# Side-chain swaps in an antibody Fv against an Hsp20/alpha crystallin family protein

The starting design is an antibody Fv whose heavy and light loops sit across the strands and adjoining loops of an Hsp20/alpha crystallin family protein. All structures and binding outcomes here come from a model, and none is measured.

Target: MTSKTHLTESDPLVRRYDYGDAVIVAADLGVDDDRVAVDVVQDTAIVTRDDSPTDQYELPVPDGDSTRAFINNGVVTVEVSR

Starting design: VH: QVQLQESGAEVMKPGASVKISCKATGYDFTRSVIEWMKQRPGGGLEYIGEIKPKSGETYYNEKFKGKATFTADTSSNTAYMQLSSLTSEDSAVYYCARDFNADIYWGQGTTLTVSS VL: DIELTQSPATLSVTPGDSVSLSCRASQSIRFYLHWYQQKSHEPPRLLIKYASKLMSGIPSRFSGSGSGTDFTLSINSVETEDFGMYFCGQAYYYPVTFGGGTKLEIK

Backbone model:
């Protein structure tokens, strides 16, 4: 059975910063910011490029009360509030 | 705002071919995938396949290989599906959809009726 | 191909009732399960992607849960505009497949 979802082979360098009331997970993916979507689903951040919607990165992120994510200069940042 | 405008309803004889168009506006046509779906009377949905407009890369559900052919024209932001050797089993509504990261937007549908 | 089994086939309810719709996959599709609503003479509309992510513009009375093989769409306090067909679809494996649908109708 052929998978439709194509995950990149790279294991990006992930940094975790715990600020007590929030946890920041930052991953350097080296992708173009302009046309990238980031979705946090359960404990996974999914990063998708506009021009290759089957080329995705999956990043583990901690559970929390709320999450938000953004990308800047190829670095995905996920903030999880406790 | 994403819009997909499909071509109008078709009535065809068995054995003929038909080409359905799907014109995209409101987004960068080269930066997503166009999927094609079939819905027969009774409501069941079937995935026919997809095309990446930028590269021309396609995937066809095995059930539709030899039946459906996809093309895309990036100069007119239009995707096409040709159905060949039509039979009554091809009578259905056909949808195109823009897919990016499972953010799926469906066209209005094209009704195809094949009758002898 | 991945088989998606939706149940029940029909739900007859009164506006204000809360309901749950089931979708079960023949093997794990992780969280790559999407929910669609289709009203008469309209194309399907995406309600929820990735099992639980509510799409922009969809009322918060809709929610999704599950992973692996067992998925649920919940509607808290059904409104009259909610009646119609509901489909699940999976996009983890080729070919993309859909469930047979659940008809939500007025009692």
């Amino acid at each position: 059975m052929t998978s439709k979802t194509h995950l990149t082979e790279s294991d990006p360098l992930v940094r975790r910063y715990d600020y007590g009331d929030a946890v920041i997970v930052a991953a350097d993916l080296g992708v173009d910011d302009d046309r990238v979507a980031v979705d946090v689903v359960q404990d996974t951040a999914i990063v998708t490029r506009d021009d290759s919607p089957t080329d995705q990165y999956e990043l583990p992120v901690p559970d929390g009360d709320s999450t938000r994510a953004f990308i800047n200069n190829g670095v995905v940042t996920v903030e999880v509030s406790r | 705002q994403v819009q997909l405008q499909e071509s109008g309803a078709e009535v065809m004889k068995p054995g003929a071919s038909v080409k359905i168009s799907c014109k995209a506006t409101g987004y960068d046509f080269t930066r997503s995938v166009i999927e094609w779906m079939k819905q027969r009377p009774g409501g069941g949905l079937e995935y026919i396949g997809e095309i990446k407009p930028k590269s021309g890369e396609t995937y066809y559900n095995e059930k539709f290989k030899g039946k459906a052919t996809f093309t895309a024209d990036t100069s007119s932001n239009t995707a096409y599906m040709q159905l060949s050797s039509l039979t009554s089993e091809d009578s259905a509504v056909y949808y195109c959809a823009r897919d990016f990261n499972a953010d799926i937007y469906w066209g209005q549908g094209t009704t195809l009726t094949v009758s002898s | 191909d991945i088989e998606l089994t939706q149940s029940p086939a029909t739900l007859s309810v009164t506006p204000g009732d809360s309901v749950s719709l089931s979708c079960r996959a023949s093997q794990s599709i992780r969280f790559y399960l999407h929910w669609y609503q289709q009203k008469s003479h309209e194309p399907p509309r995406l309600l929820i992607k990735y099992a639980s992510k509510l799409m922009s513009g969809i009322p918060s009375r809709f929610s999704g849960s599950g992973s692996g093989t067992d998925f649920t769409l919940s509607i808290n306090s059904v409104e009259t505009e909610d009646f119609g067909m509901y489909f699940c679809g999976q996009a983890y494996y080729y070919p993309v497949t859909f469930g047979g649908g659940t008809k939500l109708e007025i009692k």

Numbering is sequential along each chain. The heavy chain lies mainly against target R35, A37 and T48 to P53. The light chain covers the target's N-terminus and a hydrophobic patch at V41 and I46, with salt bridges to target D39 and E58. Each round modifies the template, the best design so far.

## Round 1: heavy E to T at position 50; light Y to H at 32, Y to T at 50, A to Q at 91

Heavy E50 forms a salt bridge with target K4, which light A91 also touches. Light Y32 contacts target T5 and hydrogen-bonds to E58, while light Y50 covers target V41 and I46 and hydrogen-bonds to Q56.

With these swaps, predicted binding is far looser, and no reliable pose emerges. Several contacts change together, so no single cause can be assigned.

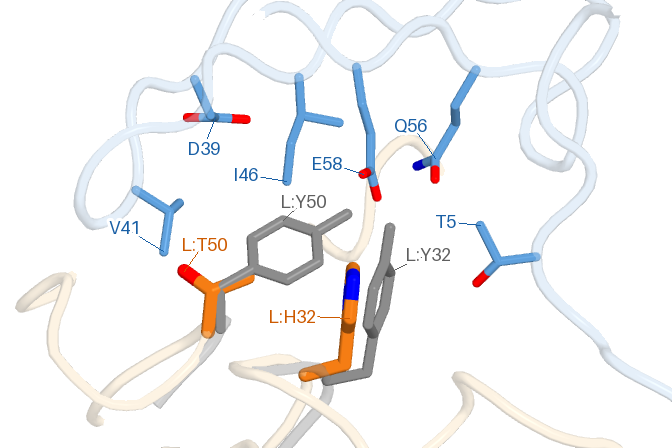
Light Y to H at position 32 and Y to T at 50 near target V41, I46 and E58, with old side chains gray, new ones orange and target residues blue. Throughout, dashed lines are the polar contacts of just the one model drawn; the discussion ignores those that don't recur across predictions.

## Round 2: heavy S to T at position 32, D to L at 99; light Y to R at 50

Heavy S32 grazes target D50 and P53, heavy D99 has no lasting contact, and light Y50 covers the hydrophobic patch.

The modelled interface is about as stable as before, and the template stays. Light R50 still covers target V41 and I46 and pairs with D39, while light K53 loses its own bridge to D39. Arginine's long stem probably substitutes for the ring.

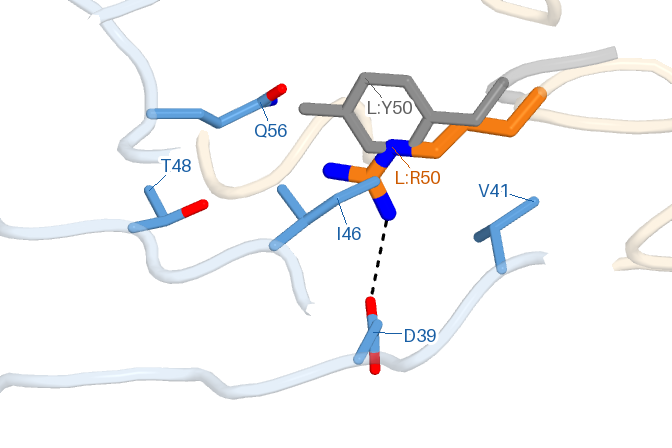
Light Y to R at position 50, with target D39, V41 and I46.

## Round 3: heavy D to Y at position 28

Heavy D28 only brushes target R35.

This binder is a stronger predicted hit and becomes the template. Heavy Y28 is equally peripheral, and light Y94 gains contact with target M1. These contacts do not clearly explain the gain.

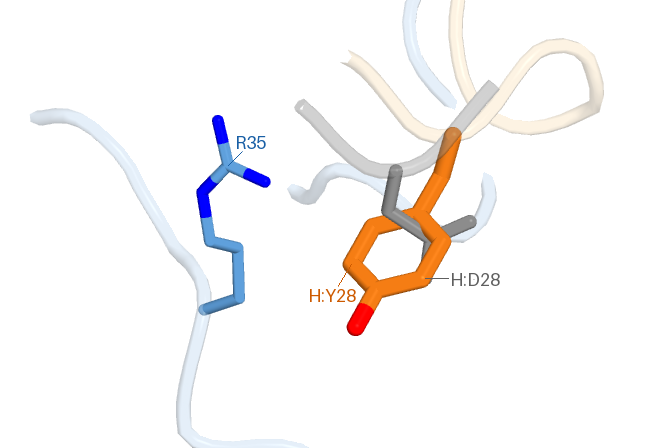
Heavy D to Y at position 28, with target R35.

## Round 4: heavy R to S at position 31, S to E at 32; light Y to D at 50, Y to I at 93

Heavy R31 pairs with target D50, and heavy S32 grazes target P53. Light Y50 covers the patch, and light Y93 touches target M1.

These swaps give far looser predicted binding and no dependable pose. One possible contributor is light D50, which would put a short, negative side chain by the patch and target D39.

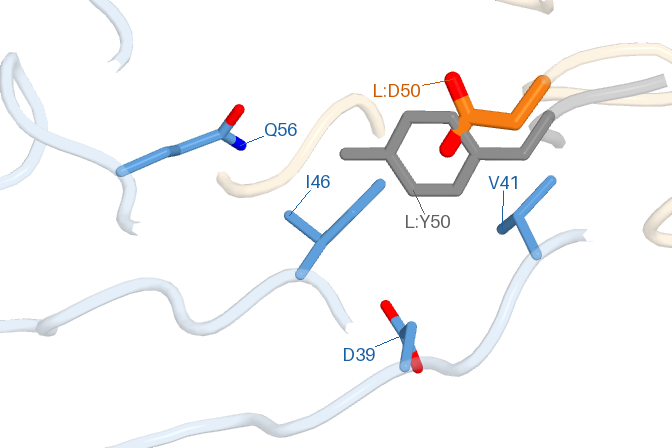
Light Y to D at position 50, with target D39, V41, I46 and Q56.

## Round 5: light Y to T at position 50

Light Y50 rests on target V41 and I46 and hydrogen-bonds to Q56.

The interface is predicted to be far less stable, without a settled pose. Since arginine is tolerated here, threonine probably lacks the reach to cover the patch. This swap alone could account for round 1.

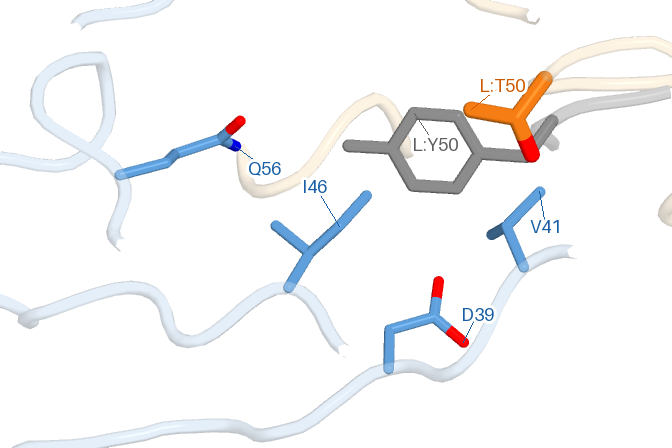
Light Y to T at position 50, with target V41, I46 and Q56.

## Round 6: heavy R to Y at position 31; light Y to P at 32, Y to W at 94

Heavy R31 pairs with target D50. Light Y32 touches target K4 and hydrogen-bonds to E58, and light Y94 lies against target M1 and T2.

The variant is a much weaker predicted hit and cannot be placed reliably. Proline cannot supply the bond to target E58 and may distort the loop, though its effect is not isolated.

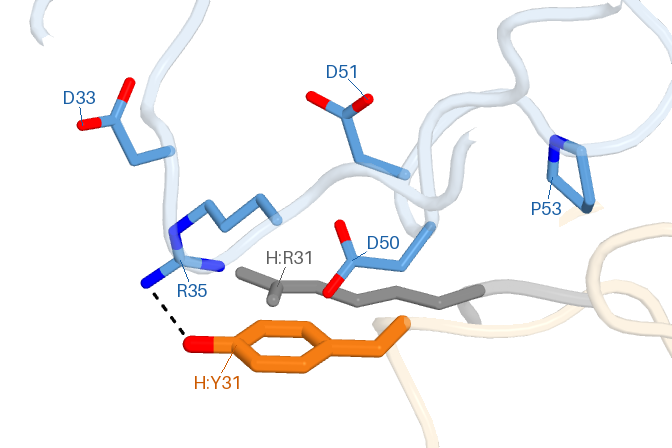
Heavy R to Y at position 31, with target R35, D50 and D51.

## Round 7: heavy S to D at position 32, N to V at 101; light A to L at 91, Y to P at 94

Heavy N101 touches target A37 and hydrogen-bonds to D39, T48 and Q56. Heavy S32 grazes target P53, light A91 grazes target T2, and light Y94 contacts target M1 and T2.

Predicted binding holds steady, and the template stays. Heavy V101 and light L91 both meet target P53, and L91 makes a backbone hydrogen bond to target K4. These gains may offset the lost asparagine bonds and the charge of heavy D32 near target D51.

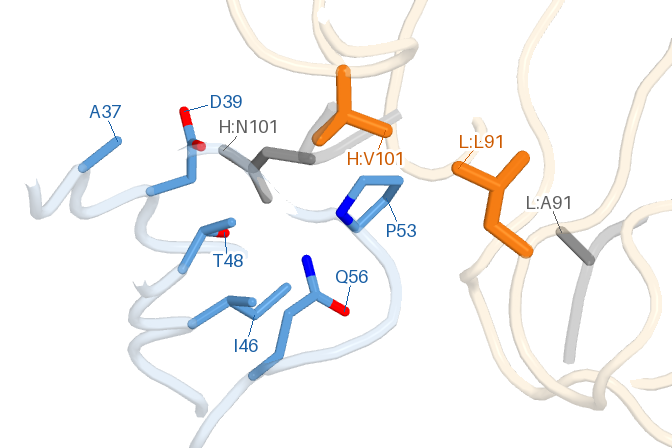
Heavy N to V at position 101 and light A to L at 91, with target D39, T48 and P53.

## Round 8: heavy N to Y at position 101; light F to V at 31, Y to L at 94

Heavy N101 bonds to target D39, T48 and Q56. Light F31 spans target V41, Q42, T44 and I46, and light Y94 contacts target M1 and T2.

The modelled interface is more stable, and all three swaps enter the template. Heavy Y101 lies across target R35 to A37 and T48 to D50, hydrogen-bonding to the backbone of R35 and V36. Light V31 retains only target V41, while light L94 keeps the old contacts. The new ring's broad footprint plausibly contributes.

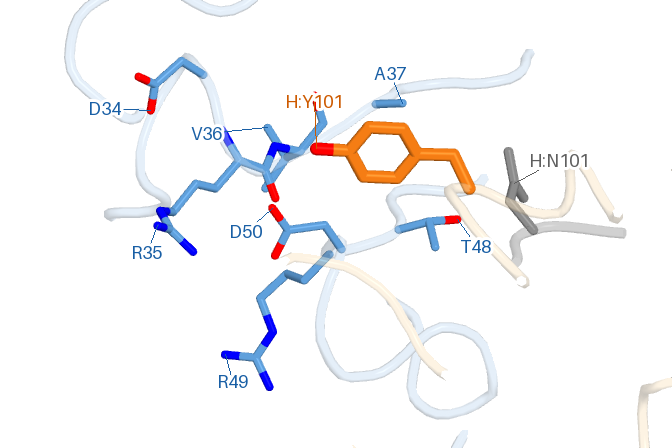
Heavy N to Y at position 101, with target R35, V36, A37 and T48.

## Round 9: light Y to L at position 32

Light Y32 sits against target K4, I46 and E58 and hydrogen-bonds to E58.

This binder is a far weaker predicted hit, with no trustworthy pose. Leucine is hydrophobic but lacks both the flat ring and the hydroxyl, suggesting that the site depends on one or both.

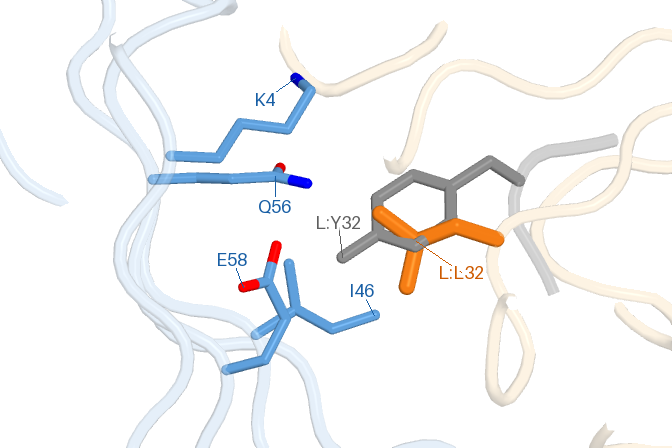
Light Y to L at position 32, with target K4, I46 and E58.

## Round 10: heavy Y to N at position 101

Heavy Y101 spans target R35 to A37 and T48 to D50.

Restoring asparagine loosens predicted binding, so tyrosine stays. Heavy N101 touches target A37 and bonds to D39 and T48, but covers less surface and loses the backbone bonds. This isolated reversal supports a real role for the tyrosine in round 8.

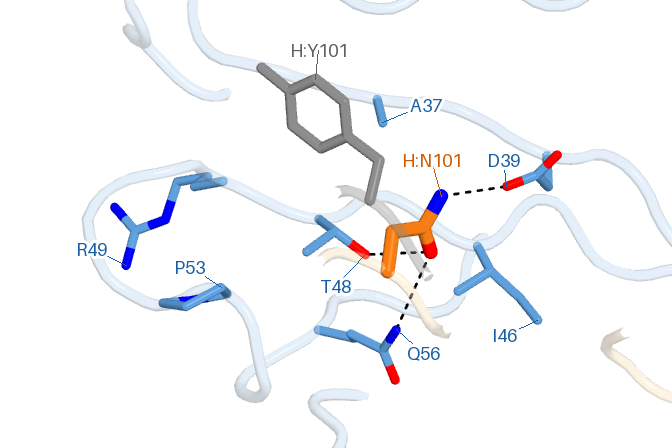
Heavy Y to N at position 101, with target A37, D39 and T48.

## Round 11: heavy F to M at position 100; light Y to K at 32, Y to L at 93

Heavy F100 contacts target D50, light Y32 bonds to target E58, and light Y93 grazes target T2.

The computed interface is far less stable, and its pose is unresolved. Lysine could in principle pair with target E58, but losing light Y32 remains the likeliest cause, given round 9.

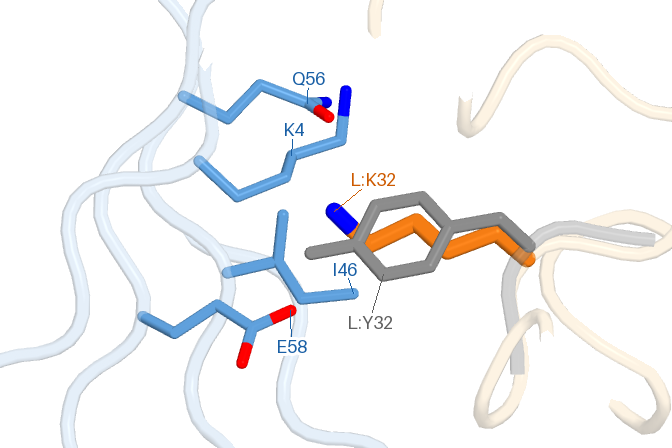
Light Y to K at position 32, with target K4, I46 and E58.

## Round 12: heavy R to S at position 31, F to Y at 100, Y to R at 101; light Y to E at 92

Heavy R31 and F100 touch target D50, with R31 also near the like-charged target R35. Heavy Y101 holds the target backbone, and light Y92 rests on target K4.

The result is a much weaker predicted hit. Heavy Y100 and R101 both engage target D50, heavy S31 only grazes it, and light E92 pairs with target K4. The new salt bridges apparently cannot replace the lost packing and backbone bonds.

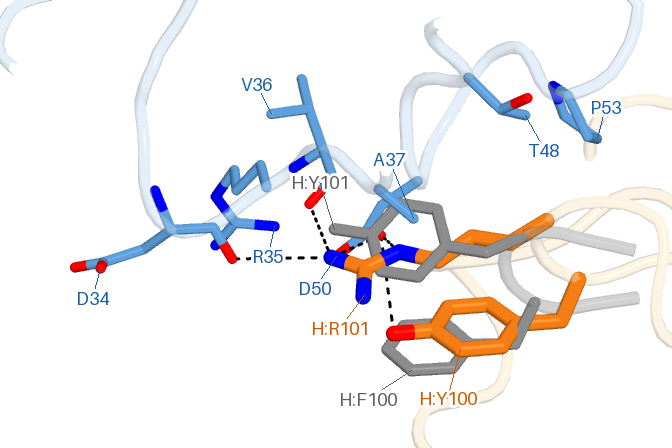
Heavy Y to R at position 101 and F to Y at 100, with target V36, A37, T48 and D50.

## Round 13: heavy K to R at position 54, F to Y at 100, A to R at 102; light Y to S at 93

Heavy K54 lies near target R35, heavy F100 touches target D50, and heavy A102 has no lasting contact. Light Y93 grazes target T2.

Predicted binding tightens, and all four swaps enter the template. Heavy R102 reaches target P53, heavy R54 remains near R35, and heavy Y100 and light S93 contribute little contact. Light A91 gains a backbone bond to target K4. Added positive charge may suit this acidic target, but no swap is isolated.

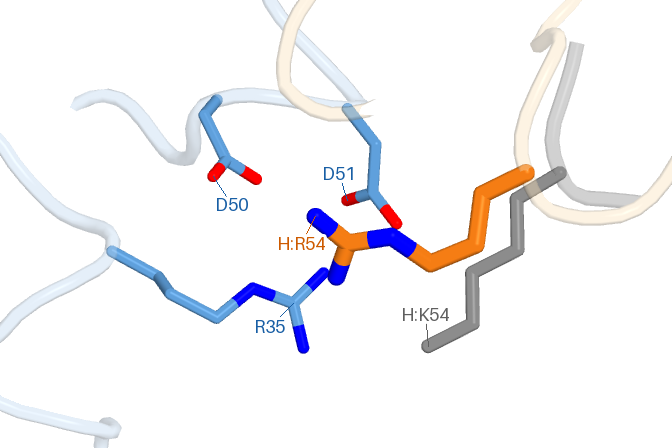
Heavy K to R at position 54, with target R35, D50 and D51.

## Round 14: heavy R to S at position 31, S to K at 55, Y to R at 101

Heavy R31 brushes target D34, R35 and D50, heavy S55 has no lasting contact, and heavy Y101 keeps its broad footprint.

The modelled interface is less stable, and the template stays. Heavy R101 pairs with target D50 and bonds to the backbone of D34 and V36, while heavy S31 and K55 add little. Arginine may fit less snugly than tyrosine, although both variants carrying it also lose heavy R31.

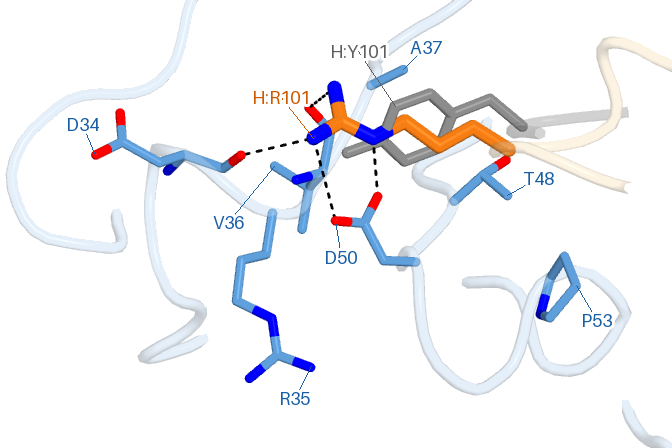
Heavy Y to R at position 101, with target D34, V36 and D50.

## Round 15: heavy Y to L at position 101; light Y to S at 32, S to R at 93

Heavy Y101 bonds to the backbone of target R35 and V36, and light Y32 to target E58. Light S93 grazes target M1 and S3.

This binder is a far weaker predicted hit and finds no reliable pose. Removing both anchoring tyrosines is the probable reason.

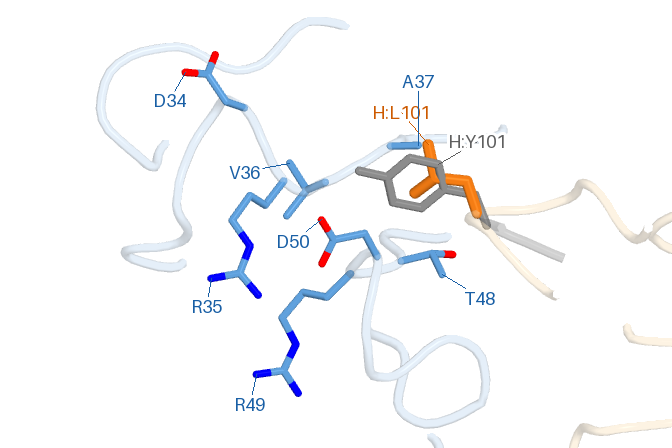
Heavy Y to L at position 101, with target R35, V36, A37 and T48.

## The final design

The best design comes from round 13 and carries the swaps of rounds 3, 8 and 13. Its predicted binding is far better than the start's, with moderate confidence in the interface.

Final design: VH: QVQLQESGAEVMKPGASVKISCKATGYYFTRSVIEWMKQRPGGGLEYIGEIKPRSGETYYNEKFKGKATFTADTSSNTAYMQLSSLTSEDSAVYYCARDYYRDIYWGQGTTLTVSS VL: DIELTQSPATLSVTPGDSVSLSCRASQSIRVYLHWYQQKSHEPPRLLIKYASKLMSGIPSRFSGSGSGTDFTLSINSVETEDFGMYFCGQAYSLPVTFGGGTKLEIK

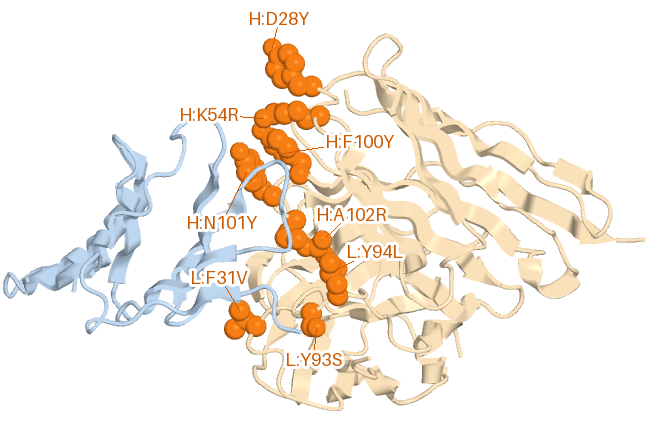
The final complex, with the target pale blue, the binder pale orange and side chains that differ from the start as orange spheres.

## What the target wants from a binder

The predictions favor three anchors. Light position 32 needs tyrosine against target K4, I46 and E58. Light position 50 needs a long or aromatic side chain over target V41 and I46, with tyrosine or arginine serving. Heavy position 101 does best with tyrosine, lying over target A37 and T48 and bonding to the backbone of R35 and V36.

Around these, the favored design keeps light K49 and K53 paired with target D39, light R30 paired with target E58, and backbone bonds from light positions 91 and 92 to target K4. Heavy Y28 also helps, for unclear reasons. The predictions argue against replacing light Y32, shortening light Y50, or trading the interface tyrosines for charged residues merely to gain salt bridges.